# Designing a minibinder against an archaeal VapC toxin

A tryptophan is the bulkiest residue of this site, which also holds a tyrosine, several leucines and glycines, and a few charged side chains. The target is a type II toxin-antitoxin system VapC family toxin from a Candidatus Diapherotrites archaeon, and the binder is a 73-residue helical minibinder. All structures and outcomes here are computed, not measured.

Target: MGEKLDYVIDTSAWVEYLLGTSRGGKVKHLLETPGNRFFTMDCCVAEVYAWAKRQGADFGELLRAIKSDSSIIQADLNDWIEAADLRDELRKGGGKTSLMDAVQVIMTRRLGARNLSADYDFKQVKKAKLI

Starting binder: SKMLKDLKKLKKKPFVTPFRLRRFLNKLAESSKKKLSKEDWKILEKIRKKNNISKSEFQSIVDEFDKKRKKKQ

Folding the sequences together gives this model.
């Protein structure tokens, strides 16, 4: 019996995919595998937008692609507060986890999903899928 | 030519998404008003086929390129 997996795709993974790097190939493979579901946080969409704008790219087409391949999700206030606590815990280990990284972890937990990332700071986080 | 060289470099990437192809052609249109040569089009078609980009999406990208290349003053 096959098992569906849910993924939250972060900014780093989107960028690798969009650029067509070897690491982006893992994202491509997952996106093309039937049965998986994908989510993108609104804050990561904003980061991809800023990056794409610096690349001279048309964001309208990019947004359409992200929405075609994933569902856009948002954290509520309680999620952000929980993320602040998580960030502090992770930074005690010497890492440089941002609040946005932490909220992505909180959201992956609430969805029962995995975090799809190229960011090595997620190595310490259970259920991260590094590319 | 320089355009042909850039196209061959694009072709060598592990894969090319419609986003990457659109970005490439849009930058080209901003720097030049020249038509693509027969050889340029051959390479673009190879990229499309290799990367399973649909003919309709490819045509959308090409139409956008042509509009930007012909942009009125």
């Amino acid at each position: 019996m096959g098992e569906k997996l849910d993924y939250v795709i972060d900014t780093s993974a989107w960028v690798e995919y969009l650029l067509g790097t070897s690491r982006g190939g893992k994202v491509k493979h997952l996106l093309e595998t039937p049965g998986n579901r994908f989510f993108t946080m609104d804050c990561c969409v904003a980061e991809v937008y800023a990056w794409a704008k610096r690349q001279g790219a048309d964001f309208g087409e990019l947004l359409r692609a992200i929405k075609s391949d994933s569902s856009i999700i948002q954290a509520d206030l309680n999620d952000w507060i929980e993320a602040a606590d998580l960030r502090d815990e992770l930074r005690k280990g010497g890492g440089k986890t941002s609040l946005m990284d932490a909220v992505q972890v909180i959201m992956t937990r609430r969805l029962g999903a995995r975090n799809l990332s190229a960011d090595y700071d997620f190595k310490q986080v259970k259920k991260a899928k590094l590319i | 030519s320089k355009m042909l060289k850039d196209l061959k470099k694009l072709k060598k990437k592990p894969f090319v998404t419609p986003f990457r192809l659109r970005r490439f052609l849009n930058k080209l249109a901003e720097s030049s008003k020249k038509k693509l040569s027969k050889e340029d089009w051959k390479i673009l078609e190879k990229i499309r086929k290799k990367n399973n980009i649909s003919k309709s999406e490819f045509q959308s990208i090409v139409d956008e390129f042509d509009k930007k290349r012909k942009k009125k003053q």

The tryptophan is target W51. Every mutation is in the binder, and each variant is built on the running best and compared with it. The starting design has no reliably predicted position on the target.

1. As for F19→Y, R23→K, K27→R and E64→T, the binder ends up with worse predicted binding. Helix 2 gains a hydroxyl and swaps two basic side chains, while helix 4 loses a negative charge. Neither design docks convincingly, so contacts cannot explain the drop.

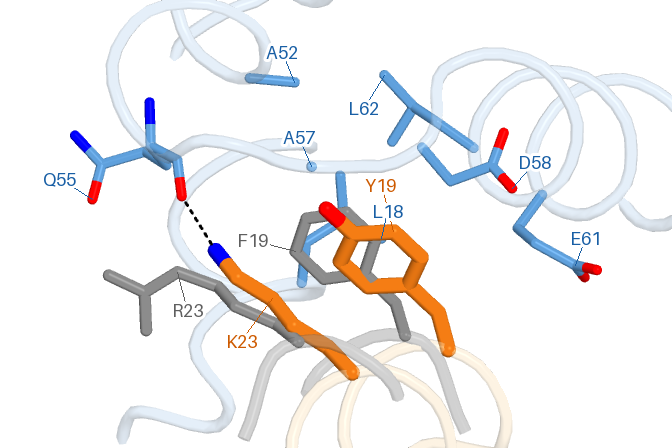
F19→Y and R23→K, with old side chains gray, new ones orange and target residues, including L18, Q55 and L62, blue. The close-ups each come from a single predicted structure, whose polar contacts are dashed; the text goes by what most predictions agree on, which may be fewer bonds.

2. In simulations of the complex, the variant with K13→G, F15→Q, R23→N and K27→R is predicted to bind less favorably than the running best. The loop before helix 2 loses a lysine and an aromatic ring, and both helix positions stay polar. Placement remains uncertain.

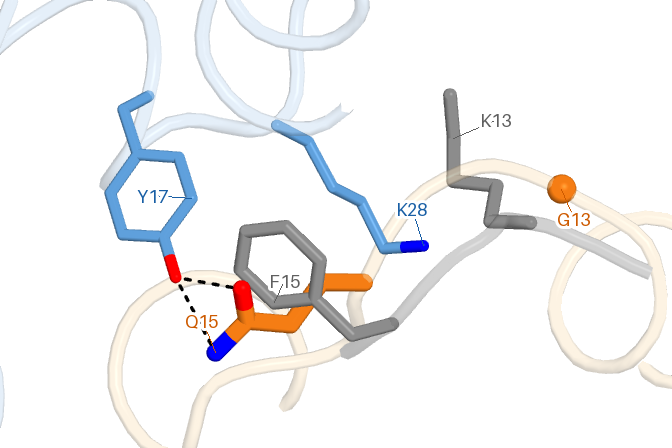
F15→Q and K13→G with target Y17 and K28, the old binder laid onto the new pose.

3. The short version for K13→M, T17→K, F19→Y and R22→E: likely worse binding. These mutations rearrange charges along the same loop and helix, but there is still no dependable interface to interpret.

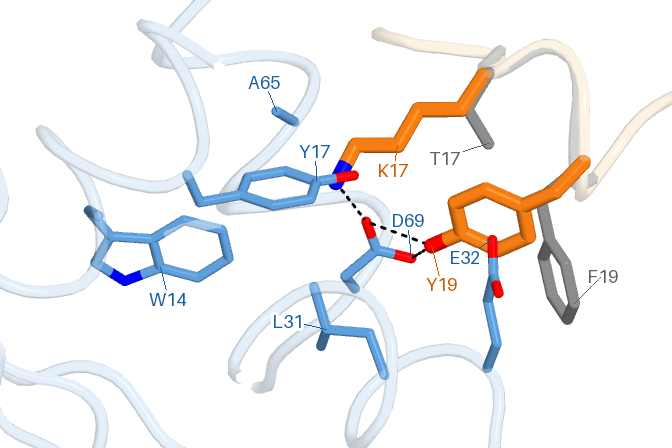
F19→Y and T17→K with target W14, Y17 and D69, the old binder laid onto the new pose.

4. The variant with P14→G, R20→F, R22→Q and K27→L has been compared with the running best. Its predicted binding is worse. Removing a loop proline and making helix 2 greasier at these positions yields no settled pose, and the starting design stays.

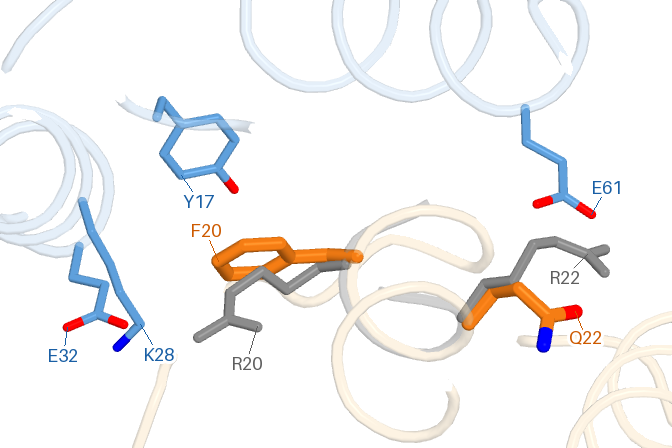
R20→F and R22→Q with target Y17, K28 and E61, the old binder laid onto the new pose.

5. Predicted outcome of R23→F: it stabilizes the complex. The binder now has a definite pose, with F23 in helix 2 resting against target Q55, G56, A57 and L130. An uncharged ring probably suits this neutral patch better than arginine, whose charge is costly to remove from water. F23 is carried forward.

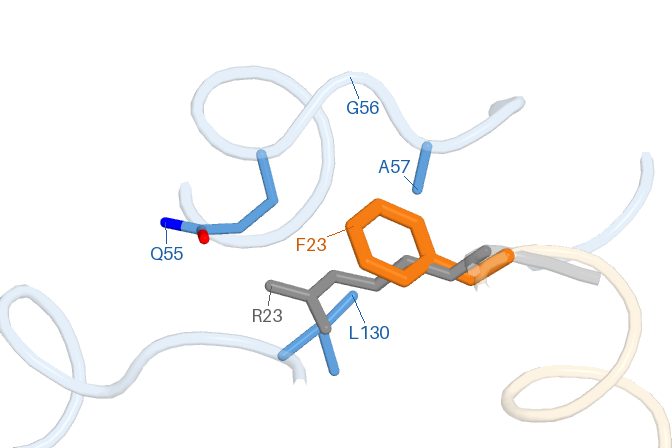
R23→F with target Q55, G56, A57 and L130.

6. What F15→L and F19→Y do, basically, is sharply reduce predicted binding. Loop residue F15 had lain against target Y17, G20, G24, G25 and K28, and helix 2's F19 against target L18, A57, L62 and L130. Now the pose is uncertain. Leucine may cover the glycines poorly, or tyrosine may push a hydroxyl among nonpolar side chains.

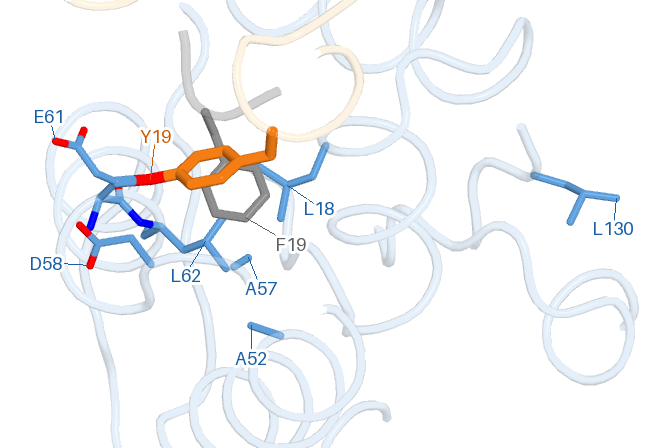
F19→Y with target L18, A57, L62 and L130.

7. As for T17→W and F19→I, the binder ends up with far worse modelled binding and no clear placement. Tryptophan may be too large where the loop's T17 met target Y17, and branched isoleucine may not fill the space left by F19. Either could be responsible.

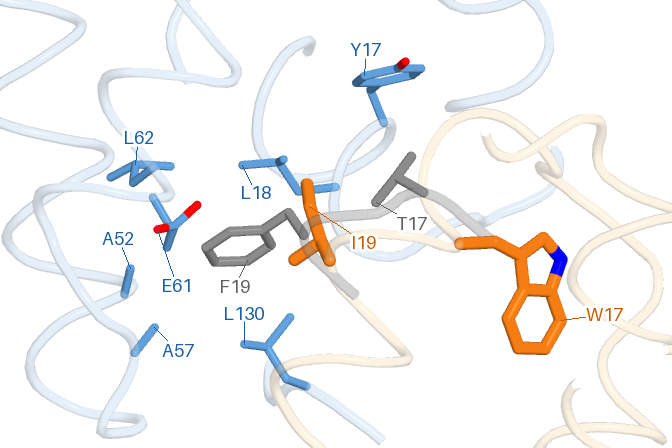
F19→I and T17→W laid onto the earlier pose, with target Y17, L18 and L62.

8. In simulations, the K27→F variant is predicted to bind about as favorably as the running best. The helix 2 lysine only grazed target Q55. The ring reaches target I131, and binder R20 picks up target L19, but these contacts bring no evident benefit. K27 stays.

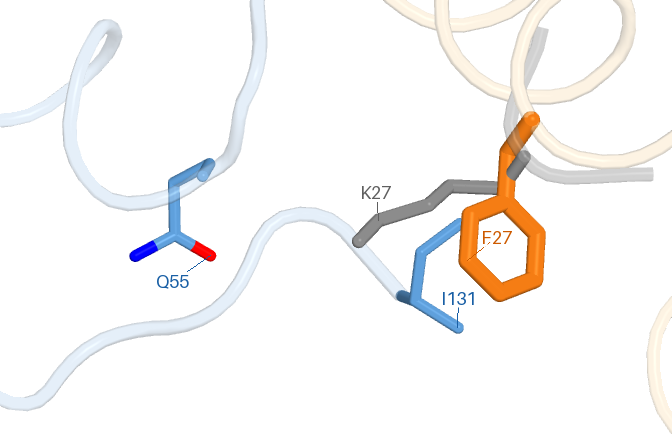
K27→F with target Q55 and I131.

9. The short version for R20→L: likely better binding. This helix 2 arginine touched target L130 and I131 and hydrogen-bonded to the latter's backbone. Leucine keeps only L130, while binder F24 and K27 settle against target I131. Nonpolar packing at the end of the target chain may outweigh the lost bond. L20 is kept.

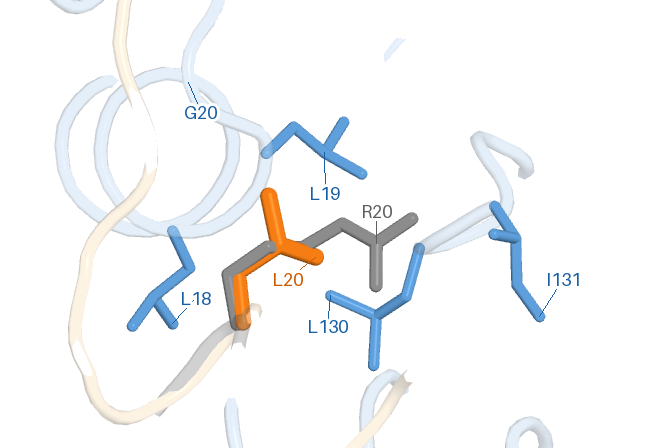
R20→L with target L19, L130 and I131.

10. The variant with F24→T and K35→G has been weighed against the running best. Its computed binding is better. Position 24 in helix 2 gives up target I131, and loop position 35 has no lasting contact either way. Elsewhere, binder T17 gains a hydrogen bond to the backbone of target L18, binder F19 trades target E61 for W51, and binder F23 leaves target G56 and I131. This reseating may explain the gain, and both mutations are kept.

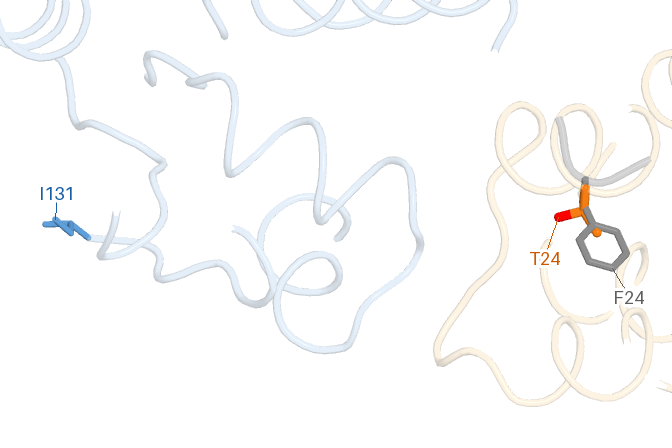
F24→T with target I131.

11. Expected outcome of E30→K: it leaves the complex about as stable as before. Neither side chain at this helix 2 position holds on to the target, which probably explains why reversing the charge matters so little. E30 stays.

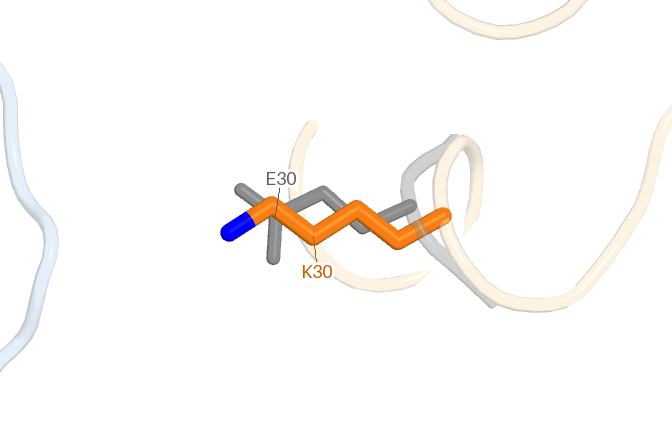
E30→K, with no target residue close enough to draw.

12. What K13→E, F15→Y, L20→I and R22→Y do is greatly reduce modelled binding. Before, binder K13 hydrogen-bonded to the backbone of target L19, F15 covered the glycine patch, L20 had come to rest on target L19, and R22 met target E61. The variant has no trustworthy pose. Losing a positive charge beside that glutamate is one possible cause among several.

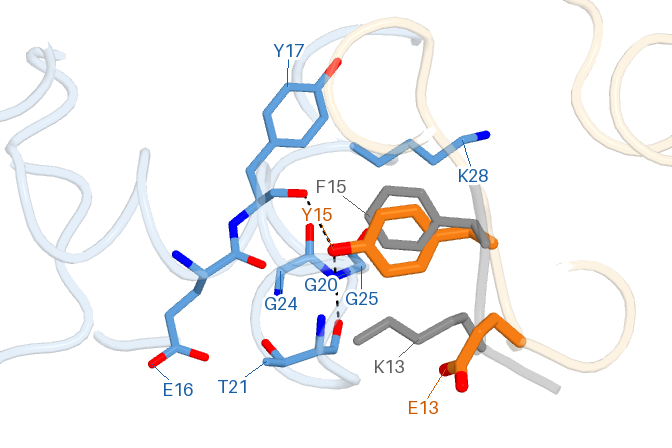
F15→Y and K13→E with target Y17, G20, G24, G25 and K28.

13. As for K27→F on the current running best, the binder ends up with far worse predicted binding. The lysine again only brushed target Q55, so its contacts do not explain why the pose becomes unreliable. The same mutation was neutral before the binder acquired L20, T24 and G35, which shows how much its effect depends on the surrounding sequence.

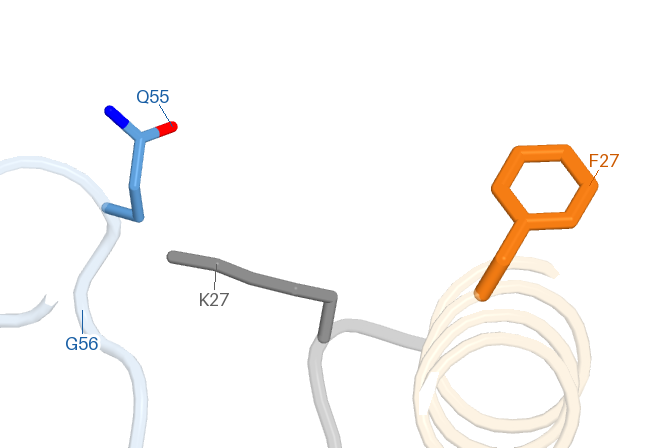
K27→F laid onto the earlier pose, with target Q55 and G56.

14. In simulations, the variant with D6→E, K11→E, N26→L and K72→S is predicted to bind about as favorably as the running best. These positions, spread over helices 1, 2 and 4, make no persistent target contact before or after. The mutations are not kept.

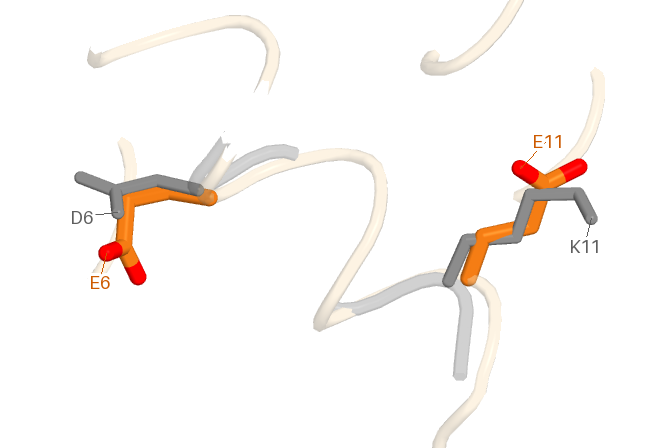
D6→E and K11→E, with no target residue close enough to draw.

15. The short version for K13→T and L20→Q: likely much worse binding. Position 13 loses its hydrogen bond to the backbone of target L19 and now only skims target G20. Binder Q20 still touches target L19 and makes its own bond to that backbone, but binder T17 loses its bond to target L18, and binder E64 nears the like-charged target D58. The new bond apparently cannot make up for a loosened loop.

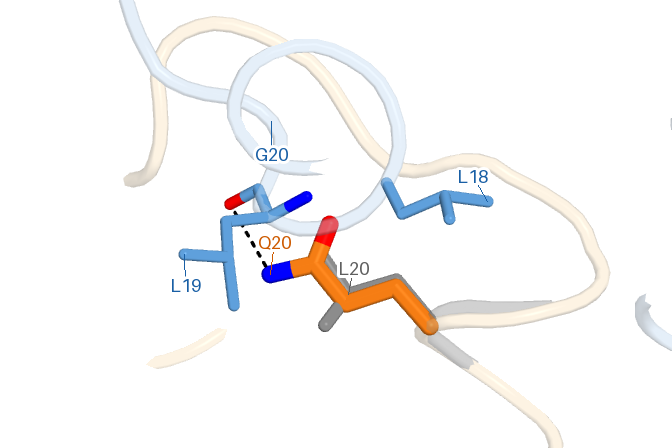
L20→Q with target L18, L19 and G20.

16. The variant with D6→E, F23→L, N26→L and S32→A has been set against the running best. Its predicted binding is better. Position 23 keeps target Q55 but releases A57, while the previously unengaged position 26 lightly touches target G56 and A57. Positions 6 and 32 stay off the interface, and binder E64 approaches target E61, a possible repulsion. The two leucines may share the patch the ring covered. D6→E and N26→L were in the neutral variant 14, but no mutation is isolated here. All four are kept.

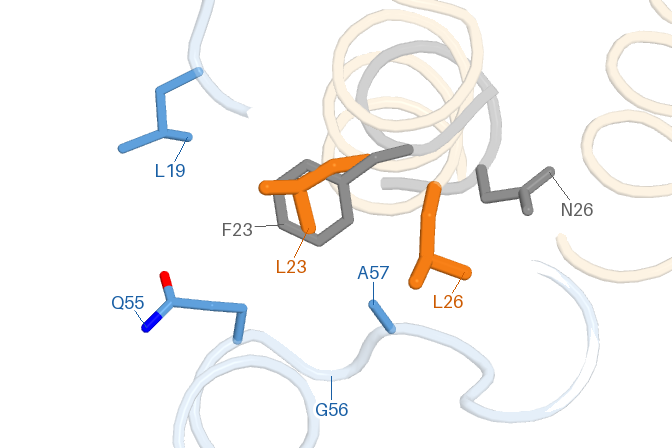
F23→L and N26→L with target L19, Q55, G56 and A57.

17. Predicted outcome of F15→Y and L26→I: they destabilize the complex. Tyrosine keeps the ring's packing partners and adds hydrogen bonds to the backbone of target E16, Y17, G24 and G25, while binder E64 moves away from target E61. Both changes look helpful. However, burying a hydroxyl may cost more than those bonds repay, and isoleucine loses the light touch on target G56 and A57.

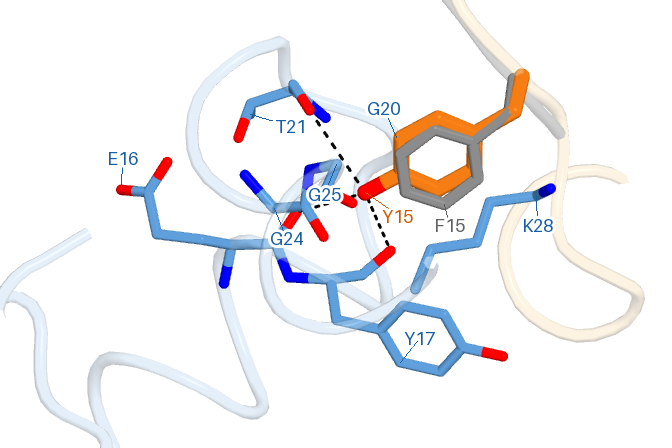
F15→Y with target E16, Y17, G24, G25 and K28.

18. What L23→G and L26→A do, basically, is reduce predicted binding. Trimming both leucines removes their contacts with target Q55, G56 and A57. That patch probably needs some nonpolar bulk against it, and glycine may also weaken helix 2.

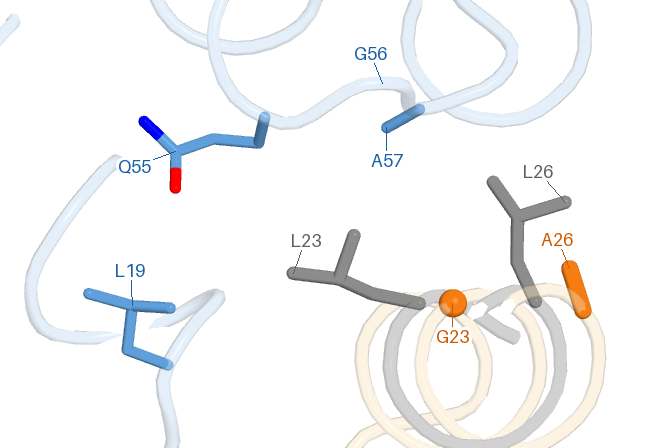
L23→G and L26→A with target L19, Q55, G56 and A57.

19. As for T17→K and R22→M, the binder ends up with far worse computed binding. Binder T17 had nestled against target Y17 and L18, bonding to the latter's backbone, and binder R22 had met target E61. No clear pose remains. Lysine may fit the threonine's place poorly, and methionine offers the glutamate no opposite charge.

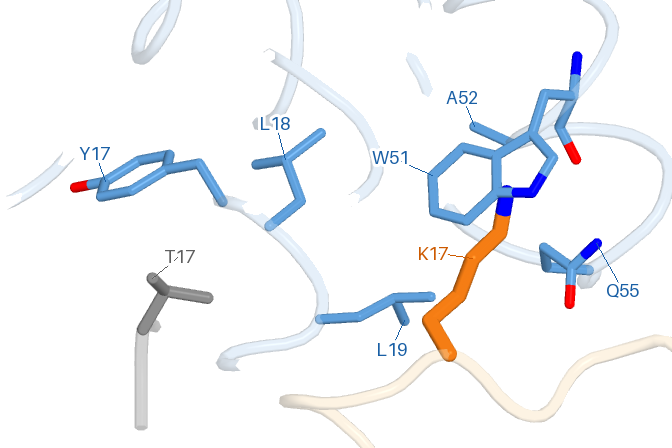
T17→K laid onto the earlier pose, with target Y17, L18 and W51.

The best design overall is variant 16, predicted to bind far better than the start, with a confidently modelled interface. It carries D6→E, R20→L, R23→L, F24→T, N26→L, S32→A and K35→G.

Final binder: SKMLKELKKLKKKPFVTPFLLRLTLLKLAESAKKGLSKEDWKILEKIRKKNNISKSEFQSIVDEFDKKRKKKQ

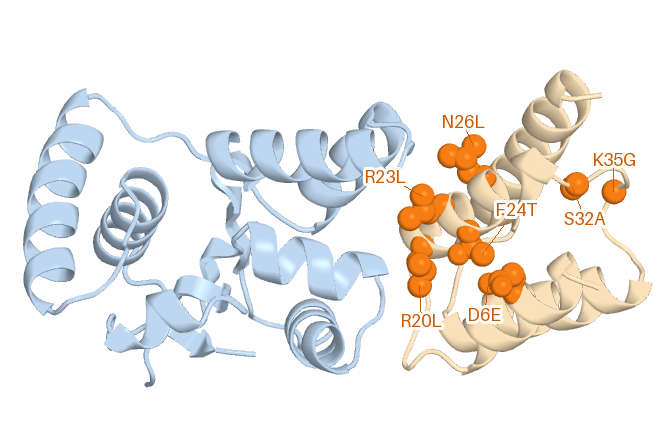
The final complex, with the target pale blue, the binder pale orange and side chains that differ from the start as orange spheres.

The predictions favor an interface built on binder positions 13 to 23, around two phenylalanines. F15 lies on the glycine-rich surface by target Y17 and K28, where the lack of side chains leaves room for a flat ring. F19 sits among target L18, W51, A57 and L62. In the loop, binder K13 and T17 hydrogen-bond to the target backbone and P14 meets target T21, while R22 in the helix lies against target E61. Every variant replacing any of these residues fares worse, though always with other mutations present.

The clearest predicted gains come from replacing arginines with nonpolar side chains: leucine at binder position 20, which ends up beside target L19, and phenylalanine at 23, beside target Q55. Leucine also serves at 23 in the company of L26.

The predictions argue against adding hydroxyls to the two rings, putting long or bulky residues at binder position 17, trimming 23 and 26 together, or placing phenylalanine at 27. They appear to favor well-fitted nonpolar packing and an intact loop over extra hydrogen bonds.